User: The target is a bacterial indole-3-glycerol phosphate synthase, an enzyme of tryptophan biosynthesis.

Its sequence is: MILDKIVKHKVVELERAKRENPLELISSRLERMSSPLDFYGAVKPNGTPKIIAEVKRASPSKGILRNNFSPEEIARGYERAGASAVSVLTDREFFKGDLVHLRRVKESVGIPVLRKDFIIDPYQVYEARLYGADAVLLIAAILDRKKMEELLGLVRSLGMSALVEVHDEWELEKALAAGGDIIGINNRNLKTFDVSLDVSIRISKLVPQGKVVVAESGISSTRDLRRLIDEGIYVFLIGEAFMRASDPGEMLRKMLLEFR

The starting design, an 88-residue minibinder, is: MKYKQKLLVVFENSEGVEEIEVDVEETDETVVFSLKGEDGEEVEVEVSSKEYKSMDSDELEEVFRKLLRKALGNPNVKYMVILDGRDR

A model of the two together, with the target as the first chain:
């Protein structure tokens, strides 16, 4: 239900954005931009843990996670601590994010940056590219297979990667059929908000070799990382735990040191 | 196979987002999209299963625009999002 509320609100936002900043203007600006960084290559497992570290001010389920919020300072700390990429929430209404946060983070770090939002339309993919994203999130729970194929094709044509998020085996099948090659398995049930690492463990076994598996949600300690690594999962998207920490970068650094 | 497909639609002269559920029946040979019209009569658009499988997103959107024109007179659809129709 929350996902439906978010998408309904996004439709209104998008209709307004298209009027205020027509696609033709965005497209003309893209010609001057440097190529995106290789997000796929940055998160591809090599036997050591890879962390996609998230900048997230708030969430619908938890409210405000961090009051003293500087996206670029947090992202620089993540980079210094050894993050493989940064994820930036850009949804204003439900996550208190902003596209400006994406641009500021991109300008502050040299590692790939993921736009974490609810993409339902090609306009948002062009918009992500304009604000410096190297990758975008696509969510199988809200996209039919044909739309996902279209958006994946567009993402790739603009030189970006897509993290395709799934919650169950049916969504995984759709994501794979659509051509996803970086599969994010969200451990949080979107209806109940219950979180279980068992979701990643179960679904990852169905992902073909050659695809990147990312575990999302519910990861807060080196013990959690070790459990997932023991099951063959080496890539993690972590946000809430870092946002609640007094020093997000230090927490990330300590988590990675356990696996050197 | 029968299921519902959910659409989010913005009509040209409306400020709101309308949720529209379309009934879908897939067989080995056809896919039928149906919706109840203004007078309570069911309207349909039918495509072959072969055509449906090869359809891209723009073509599918046009199928839904055709269905909406049949069901609601000739509304000008400004914007449409085709959502996954299955409840999670």
């Amino acid at each position: 239900m929350i996902l439906d509320k978010i998408v309904k609100h996004k439709v209104v936002e998008l209709e307004r954005a298209k009027r205020e900043n027509p696609l033709e203007l965005i497209s003309s600006r893209l010609e001057r931009m440097s190529s995106p960084l290789d997000f796929y290559g940055a998160v591809k497992p090599n036997g050591t843990p890879k962390i996609i570290a998230e900048v997230k001010r708030a969430s619908p389920s938890k409210g405000i996670l961090r009051n003293n919020f500087s996206p670029e300072e947090i992202a620089r700390g993540y980079e210094r601590a050894g993050a493989s990429a940064v994820s930036v929430l850009t949804d204003r209404e439900f996550f208190k994010g902003d596209l400006v946060h994406l641009r500021r983070v991109k300008e502050s770090v040299g590692i790939p940056v993921l736009r974490k939002d609810f993409i339902i339309d090609p306009y948002q993919v062009y918009e992500a590219r304009l604000y410096g994203a190297d990758a975008v999130l696509l969510i199988a729970a809200i996209l039919d297979r044909k739309k996902m194929e279209e958006l994946l094709g567009l993402v790739r044509s603009l030189g970006m990667s897509a993290l395709v998020e799934v919650h169950d085996e049916w969504e995984l099948e759709k994501a794979l059929a659509a051509g996803g090659d970086i599969i994010g398995i969200n451990n949080r049930n979107l209806k109940t908000f219950d979180v279980s690492l068992d979701v990643s463990i179960r679904i990852s076994k169905l992902v073909p070799q050659g695809k990147v598996v990312v575990a999302e949600s519910g990861i807060s300690s080196t013990r959690d990382l070790r459990r997932l690594i023991d099951e063959g999962i080496y890539v993690f998207l972590i946000g809430e735990a870092f946002m609640r920490a007094s020093d997000p970068g230090e927490m990330l650094r300590k988590m990675l040191l356990e696996f050197r | 196979m029968k299921y519902k497909q959910k659409l989010l639609v913005v009509f040209e002269n409306s400020e709101g987002v309308e949720e529209i559920e379309v009934d879908v029946e897939e067989t080995d040979e056809t896919v039928v999209f149906s919706l109840k019209g203004e007078d309570g009569e069911e309207v349909e658009v039918e495509v072959s299963s072969k055509e449906y499988k090869s359809m891209d997103s723009d073509e599918l959107e046009e199928v839904f625009r055709k269905l909406l024109r049949k069901a609601l007179g000739n509304p000008n659809v400004k914007y449409m999002v085709i959502l996954d129709g299955r409840d999670r």

What is the site like?

Model: One side is a helix near the target's N-terminus, where nonpolar V7 and V11 lie among charged D4, K8 and E15. The site continues over loops bearing I120, D121 and A140 through D144, then onto helical residues including K146, K147, E150, W170 and K174. All structures here are computed, so every effect on binding is a prediction rather than a measurement.

User: Take the starting design as the template, meaning the best design so far. What is the verdict on D84→Y: tighter, looser or the same?

Model: Looser, by prediction. The binder's D84 sits in a loop and forms a salt bridge with target K174. Tyrosine removes the negative charge and adds a bulky ring, and either change could be responsible. The mutant has no reliable modeled placement, so the ring's contacts are unknown.

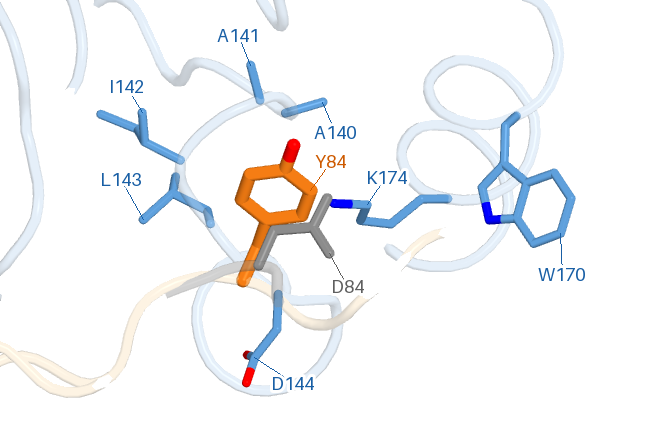
D84→Y near target I142, D144, W170 and K174, with the old side chain gray, the new one orange and target residues blue. Dashes in these pictures mark polar contacts in a single prediction; the text counts only contacts that most of the models share.

User: Does L8→V make the binder stickier?

Model: No, it is predicted to be less sticky. L8, on the binder's first strand, rests against target V7, K8 and V11. Valine is also nonpolar but shorter, so it may fail to reach that helix. This is an inference, since the mutant's position on the target is uncertain.

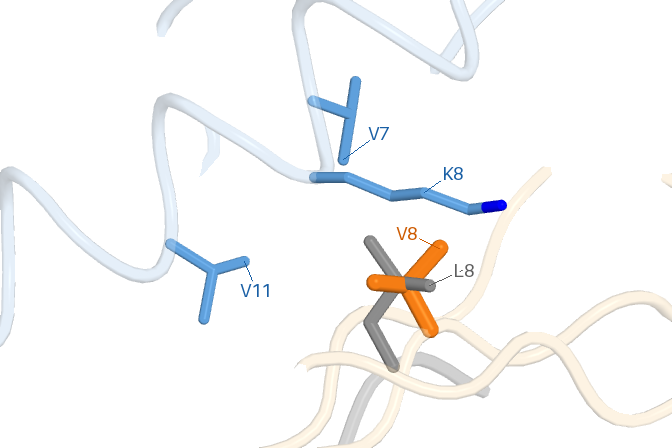
L8→V beside target V7, K8 and V11.

User: Does D84→F reduce binding?

Model: Yes, it reduces predicted binding sharply, and no convincing complex emerges. Like tyrosine, phenylalanine cannot pair with the charge of target K174. The two results suggest that this loop position suits an acid better than an aromatic ring.

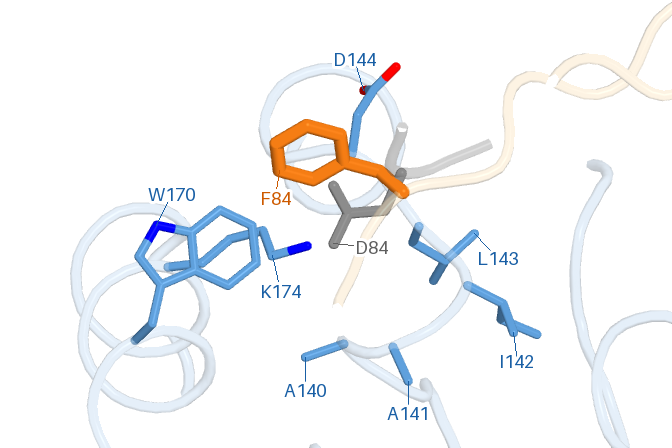
D84→F near target I142, D144, W170 and K174.

User: Will V17→L, E19→S and K53→R together let the binder engage more strongly?

Model: No, less strongly in the prediction. In the template, binder loop residue V17 touches target V11, and E19 on the second strand lies against target K8 and forms a salt bridge with it. K53, in the binder's first helix, only grazes target R145 and K146. Serine cannot keep the salt bridge, a plausible cost, but the mutant's placement is unresolved and no single mutation can be blamed.

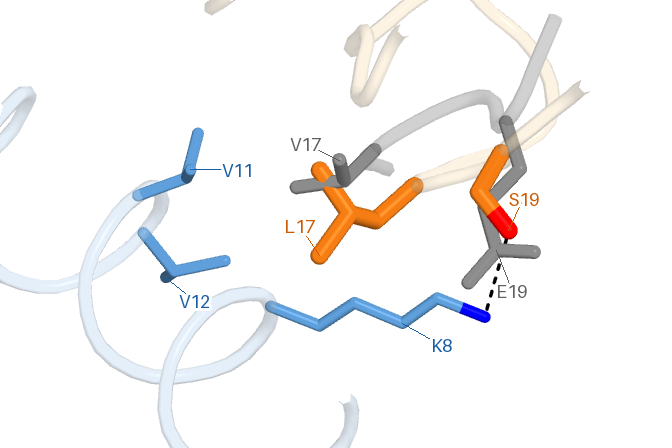
V17→L and E19→S beside target K8, V11 and V12.

User: Does R86→F leave binding intact?

Model: No, it badly impairs predicted binding. The contacts do not explain this: the binder's R86 is a loop residue with no persistent target partner in this template, and the mutant gives no trustworthy arrangement to inspect.

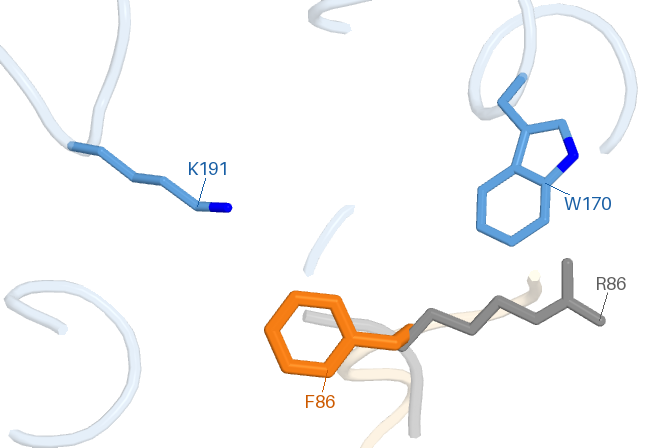
R86→F with target W170 and K191.

User: Tighter, looser or the same with L8→Y?

Model: About the same, as modeled. Tyrosine meets target V7, K8 and V11, just as leucine does. There is apparently room for a ring here, but this one brings no clear gain, so the template keeps leucine.

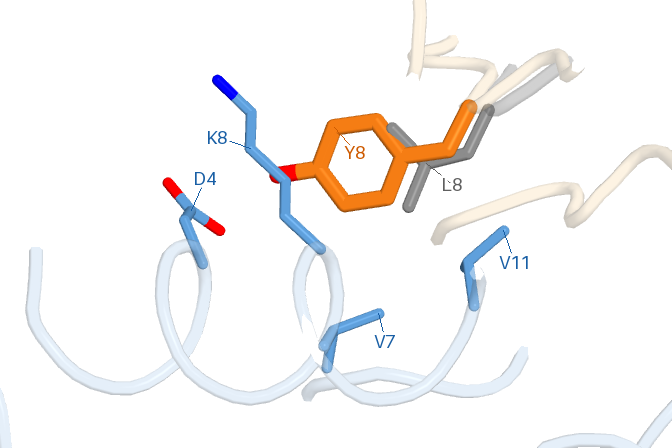
L8→Y beside target D4, V7, K8 and V11.

User: Is the binder stickier with L83→I?

Model: No, it is expected to be far less sticky. The binder's L83 lies in a loop against target I142. Isoleucine has the same size and a similar oily character, but it branches right next to the backbone, which might disturb the loop or its fit. With no dependable model of the mutant complex, that remains a guess.

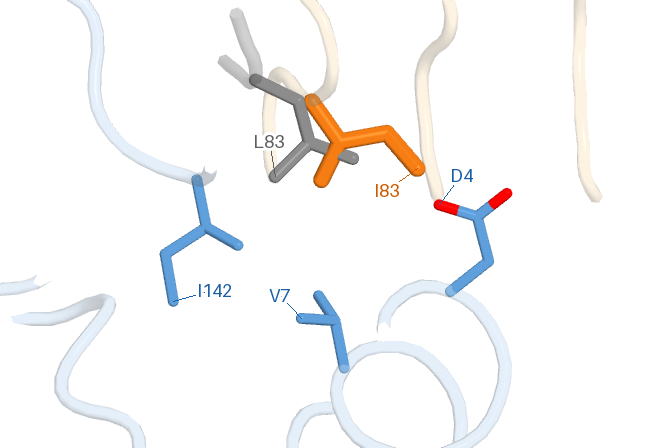
L83→I near target D4, V7 and I142.

User: Does L8→F weaken binding?

Model: No, predicted binding increases. Leucine touches target V7, K8 and V11, whereas phenylalanine lies against D4, V7 and K8, toward the start of the helix. A flat, nonpolar ring may cover V7 and the carbon portions of its charged neighbors well. Tyrosine's lack of benefit hints that its hydroxyl offsets that advantage.

The gain comes despite binder S57 losing touch with target E150, and binder Y79 with target L14. F8 joins the template.

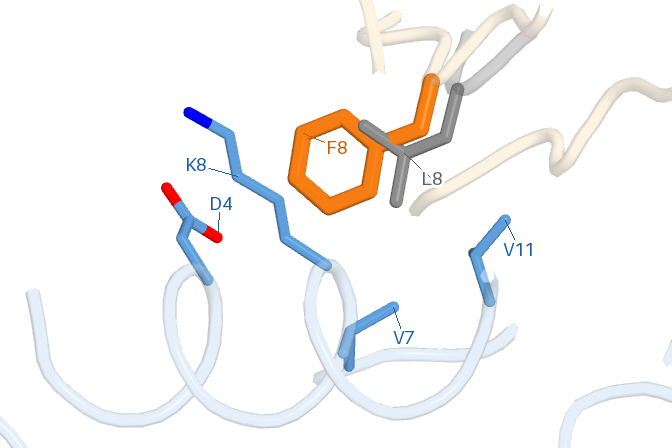
L8→F beside target D4, V7, K8 and V11.

User: Will K78→R give stronger engagement?

Model: Yes, the prediction is stronger. K78, on the binder's fifth strand, both leans on target E15 and forms a salt bridge with it. Arginine keeps the salt bridge without the close packing. Its broad charged group may pair better with the carboxylate, though the contacts alone do not show why it wins. The template now carries F8 and R78.

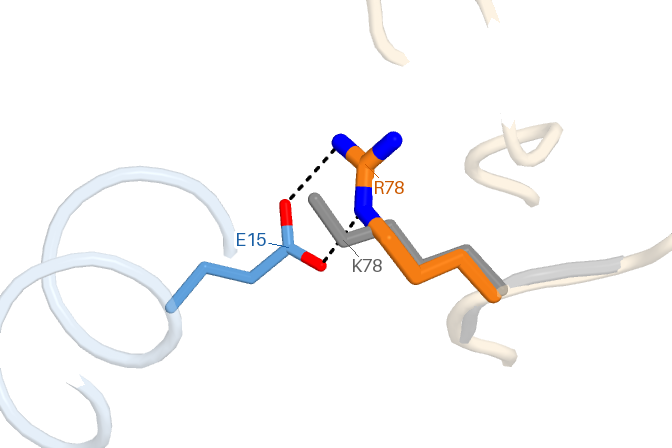
K78→R beside target E15.

User: Does binding survive F8→V, K53→E and Y79→L together?

Model: No, it is severely impaired in the prediction, with no credible placement. The binder gives up the F8 ring against target D4, V7 and K8. It also loses Y79, on the fifth strand, which touches target V11 and D121 and hydrogen bonds to D121, a bond leucine's side chain cannot make. Binder K53 merely brushes target K146. Valine at position 8 is already unfavorable alone in the starting design, but each mutation's share here is unknown.

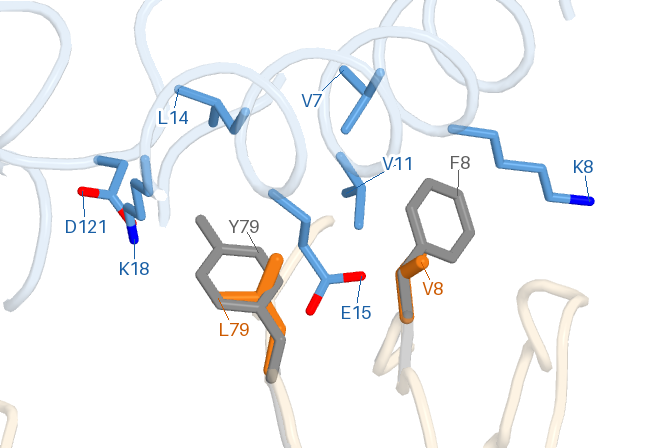
F8→V and Y79→L, overlaid on the template's pose, near target V7, K8, V11 and D121.

User: What is the verdict on E21→D, E61→Q and D84→E together?

Model: Much tighter, by prediction. Binder positions 21, on the second strand, and 61, in the second helix, have no lasting target contact before or after. At position 84, glutamate keeps the salt bridge to target K174 and now nestles against A141, I142, D144 and K174, while its backbone hydrogen bonds to the backbone of I142. An extra methylene may let the loop settle closer while preserving the charge pair that the aromatic mutants lack. Still, E84 is not tried alone, so the gain belongs to the set.

Elsewhere, binder S57 regains its hydrogen bond to target E150, and binder L83 meets target V7. Binder K6 trades its salt bridge with target D4 for packing, binder E19 no longer sits near that acid's like charge, and binder I82 leaves target D144. All three mutations enter the template.

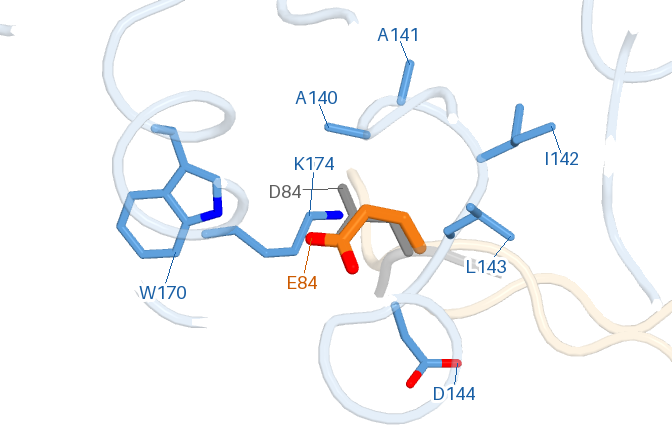
D84→E with target A141, I142, D144 and K174.

User: Does V10→Q make it stickier?

Model: No, far less sticky according to the model, which cannot place the mutant with confidence. V10, on the binder's first strand, only skims target V11 and E15, too little to explain such a loss. A longer, polar side chain might unsettle the strand or crowd the interface.

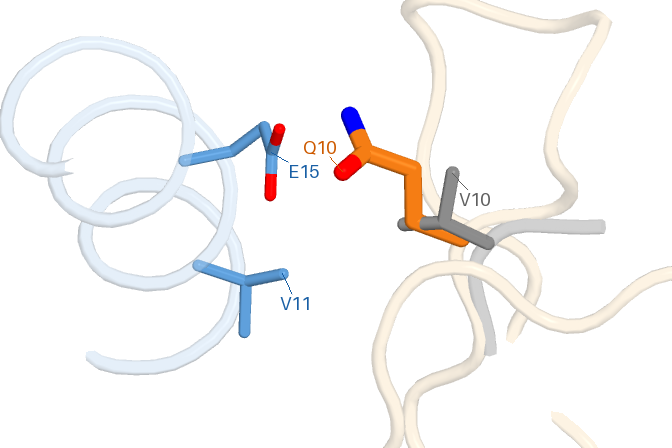
V10→Q near target V11 and E15.

User: Do K53→L, S57→R and L83→D reduce binding?

Model: Yes, the predicted drop is large. S57, in the binder's second helix, fits against target K146 and K147 and hydrogen bonds to K147 and E150. Arginine would bring bulk and positive charge beside those lysines. Aspartate at binder position 83 would put a charge where leucine meets target V7, while binder K53 hardly reaches target K146. The first two changes described are plausible culprits, but their effects are not separated and the mutant's placement is uncertain.

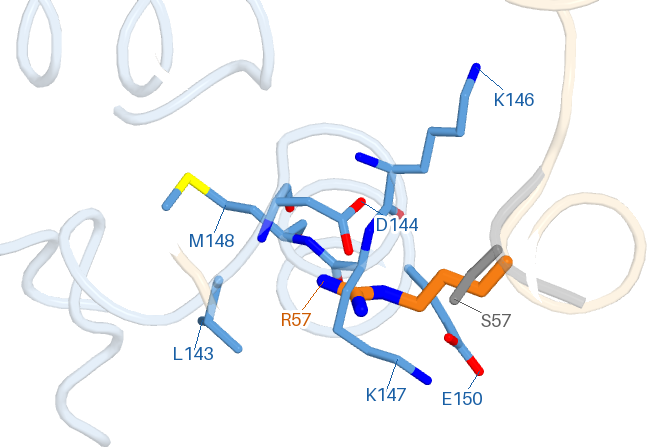
S57→R, overlaid on the template's pose, near target D144, K146, K147 and E150.

User: Will L83→V let it engage more strongly?

Model: No, less strongly, as computed. Valine touches target I142 in place of leucine's partner, V7. Its neighbors change too: binder E84 stops packing against target D144 and K174, and binder R86 loses a salt bridge it has with target D4 in this template, while gaining contact with W170. Valine and isoleucine both branch beside the backbone, so this loop may depend on leucine's shape.

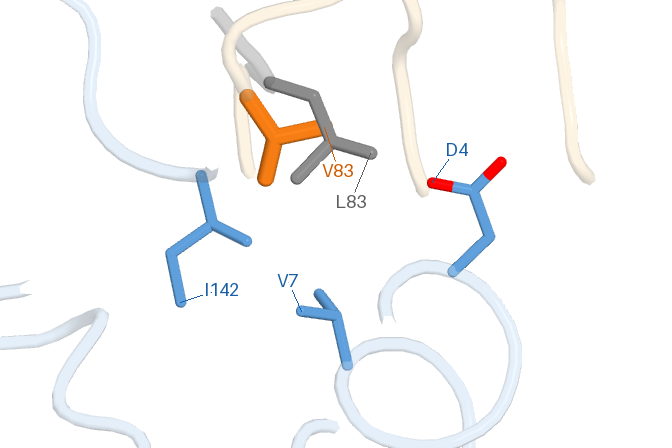
L83→V near target D4, V7 and I142.

User: Does K6→H leave binding intact?

Model: No, it impairs modeled binding. K6, on the binder's first strand, lies against target D4, whereas the shorter, mostly neutral histidine finds no stable partner. Binder I82 returns to target D144, but binder E84 loses both its packing and its backbone hydrogen bond with target I142. Lysine's reach may help hold the whole binder in position.

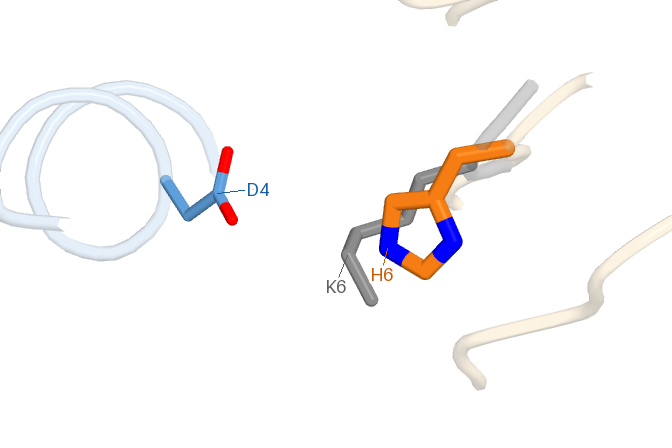
K6→H beside target D4.

User: Tighter, looser or the same with F8→W, D56→Y and S57→E?

Model: Much looser, the prediction says, and no clear binding arrangement appears. Tryptophan may be too large for the place binder F8 occupies against target D4, V7 and K8. Glutamate at binder position 57 could pair with target K147, but it replaces a compact hydrogen bonder and may repel target E150. Binder loop residue D56 has only fleeting contact with target K146. Which change matters most is unresolved.

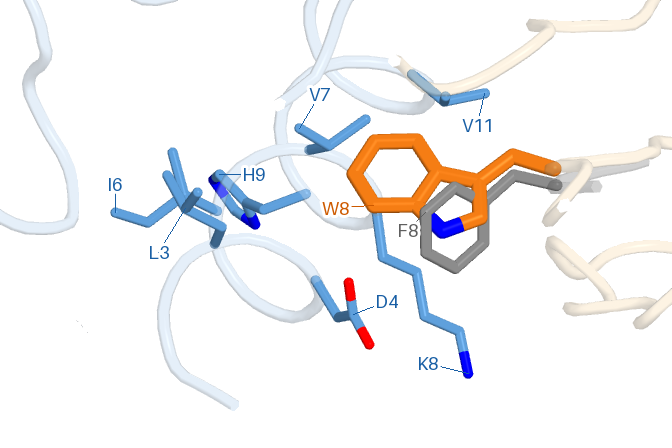
F8→W, overlaid on the template's pose, near target D4, V7, K8 and V11.

User: Which design is best overall?

Model: The template carrying L8→F, E21→D, E61→Q, K78→R and D84→E. It is predicted to bind far better than the start, and its interface is modeled with confidence.

Its sequence is: MKYKQKLFVVFENSEGVEEIDVDVEETDETVVFSLKGEDGEEVEVEVSSKEYKSMDSDELQEVFRKLLRKALGNPNVRYMVILEGRDR

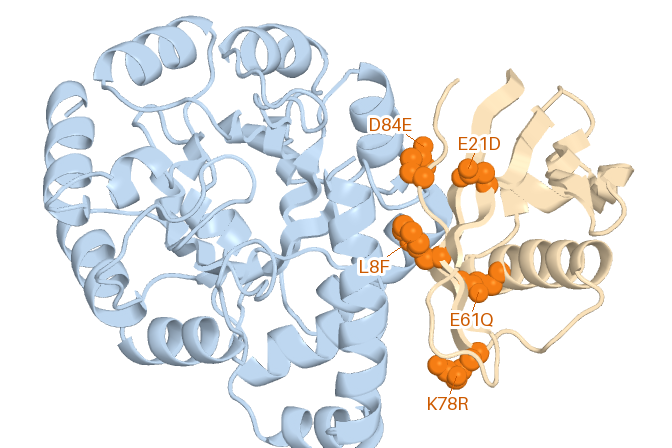
The final complex, with the target pale blue, the binder pale orange and side chains that differ from the start as orange spheres.

User: What does this target want from a binder?

Model: Along the target's N-terminal helix, the predictions favor phenylalanine at binder position 8, leucine at 83 against V7, lysine at 6 by D4 and arginine at 78 opposite E15. At 84 they favor an acid facing target K174, with glutamate in the best design.

That design also keeps binder E19 paired with target K8, Y79 bonded to target D121 and a small, polar S57 by target K147 and E150, though these are only changed in combinations. The backbones of binder Y52 and M55 hydrogen bond to target K146, and neither residue is varied.

The predictions disfavor aromatic rings at binder position 84, valine at 8, histidine at 6, and isoleucine or valine at 83. They also favor keeping binder V10 and R86, since glutamine and phenylalanine, respectively, are very costly there even where the template shows little direct contact.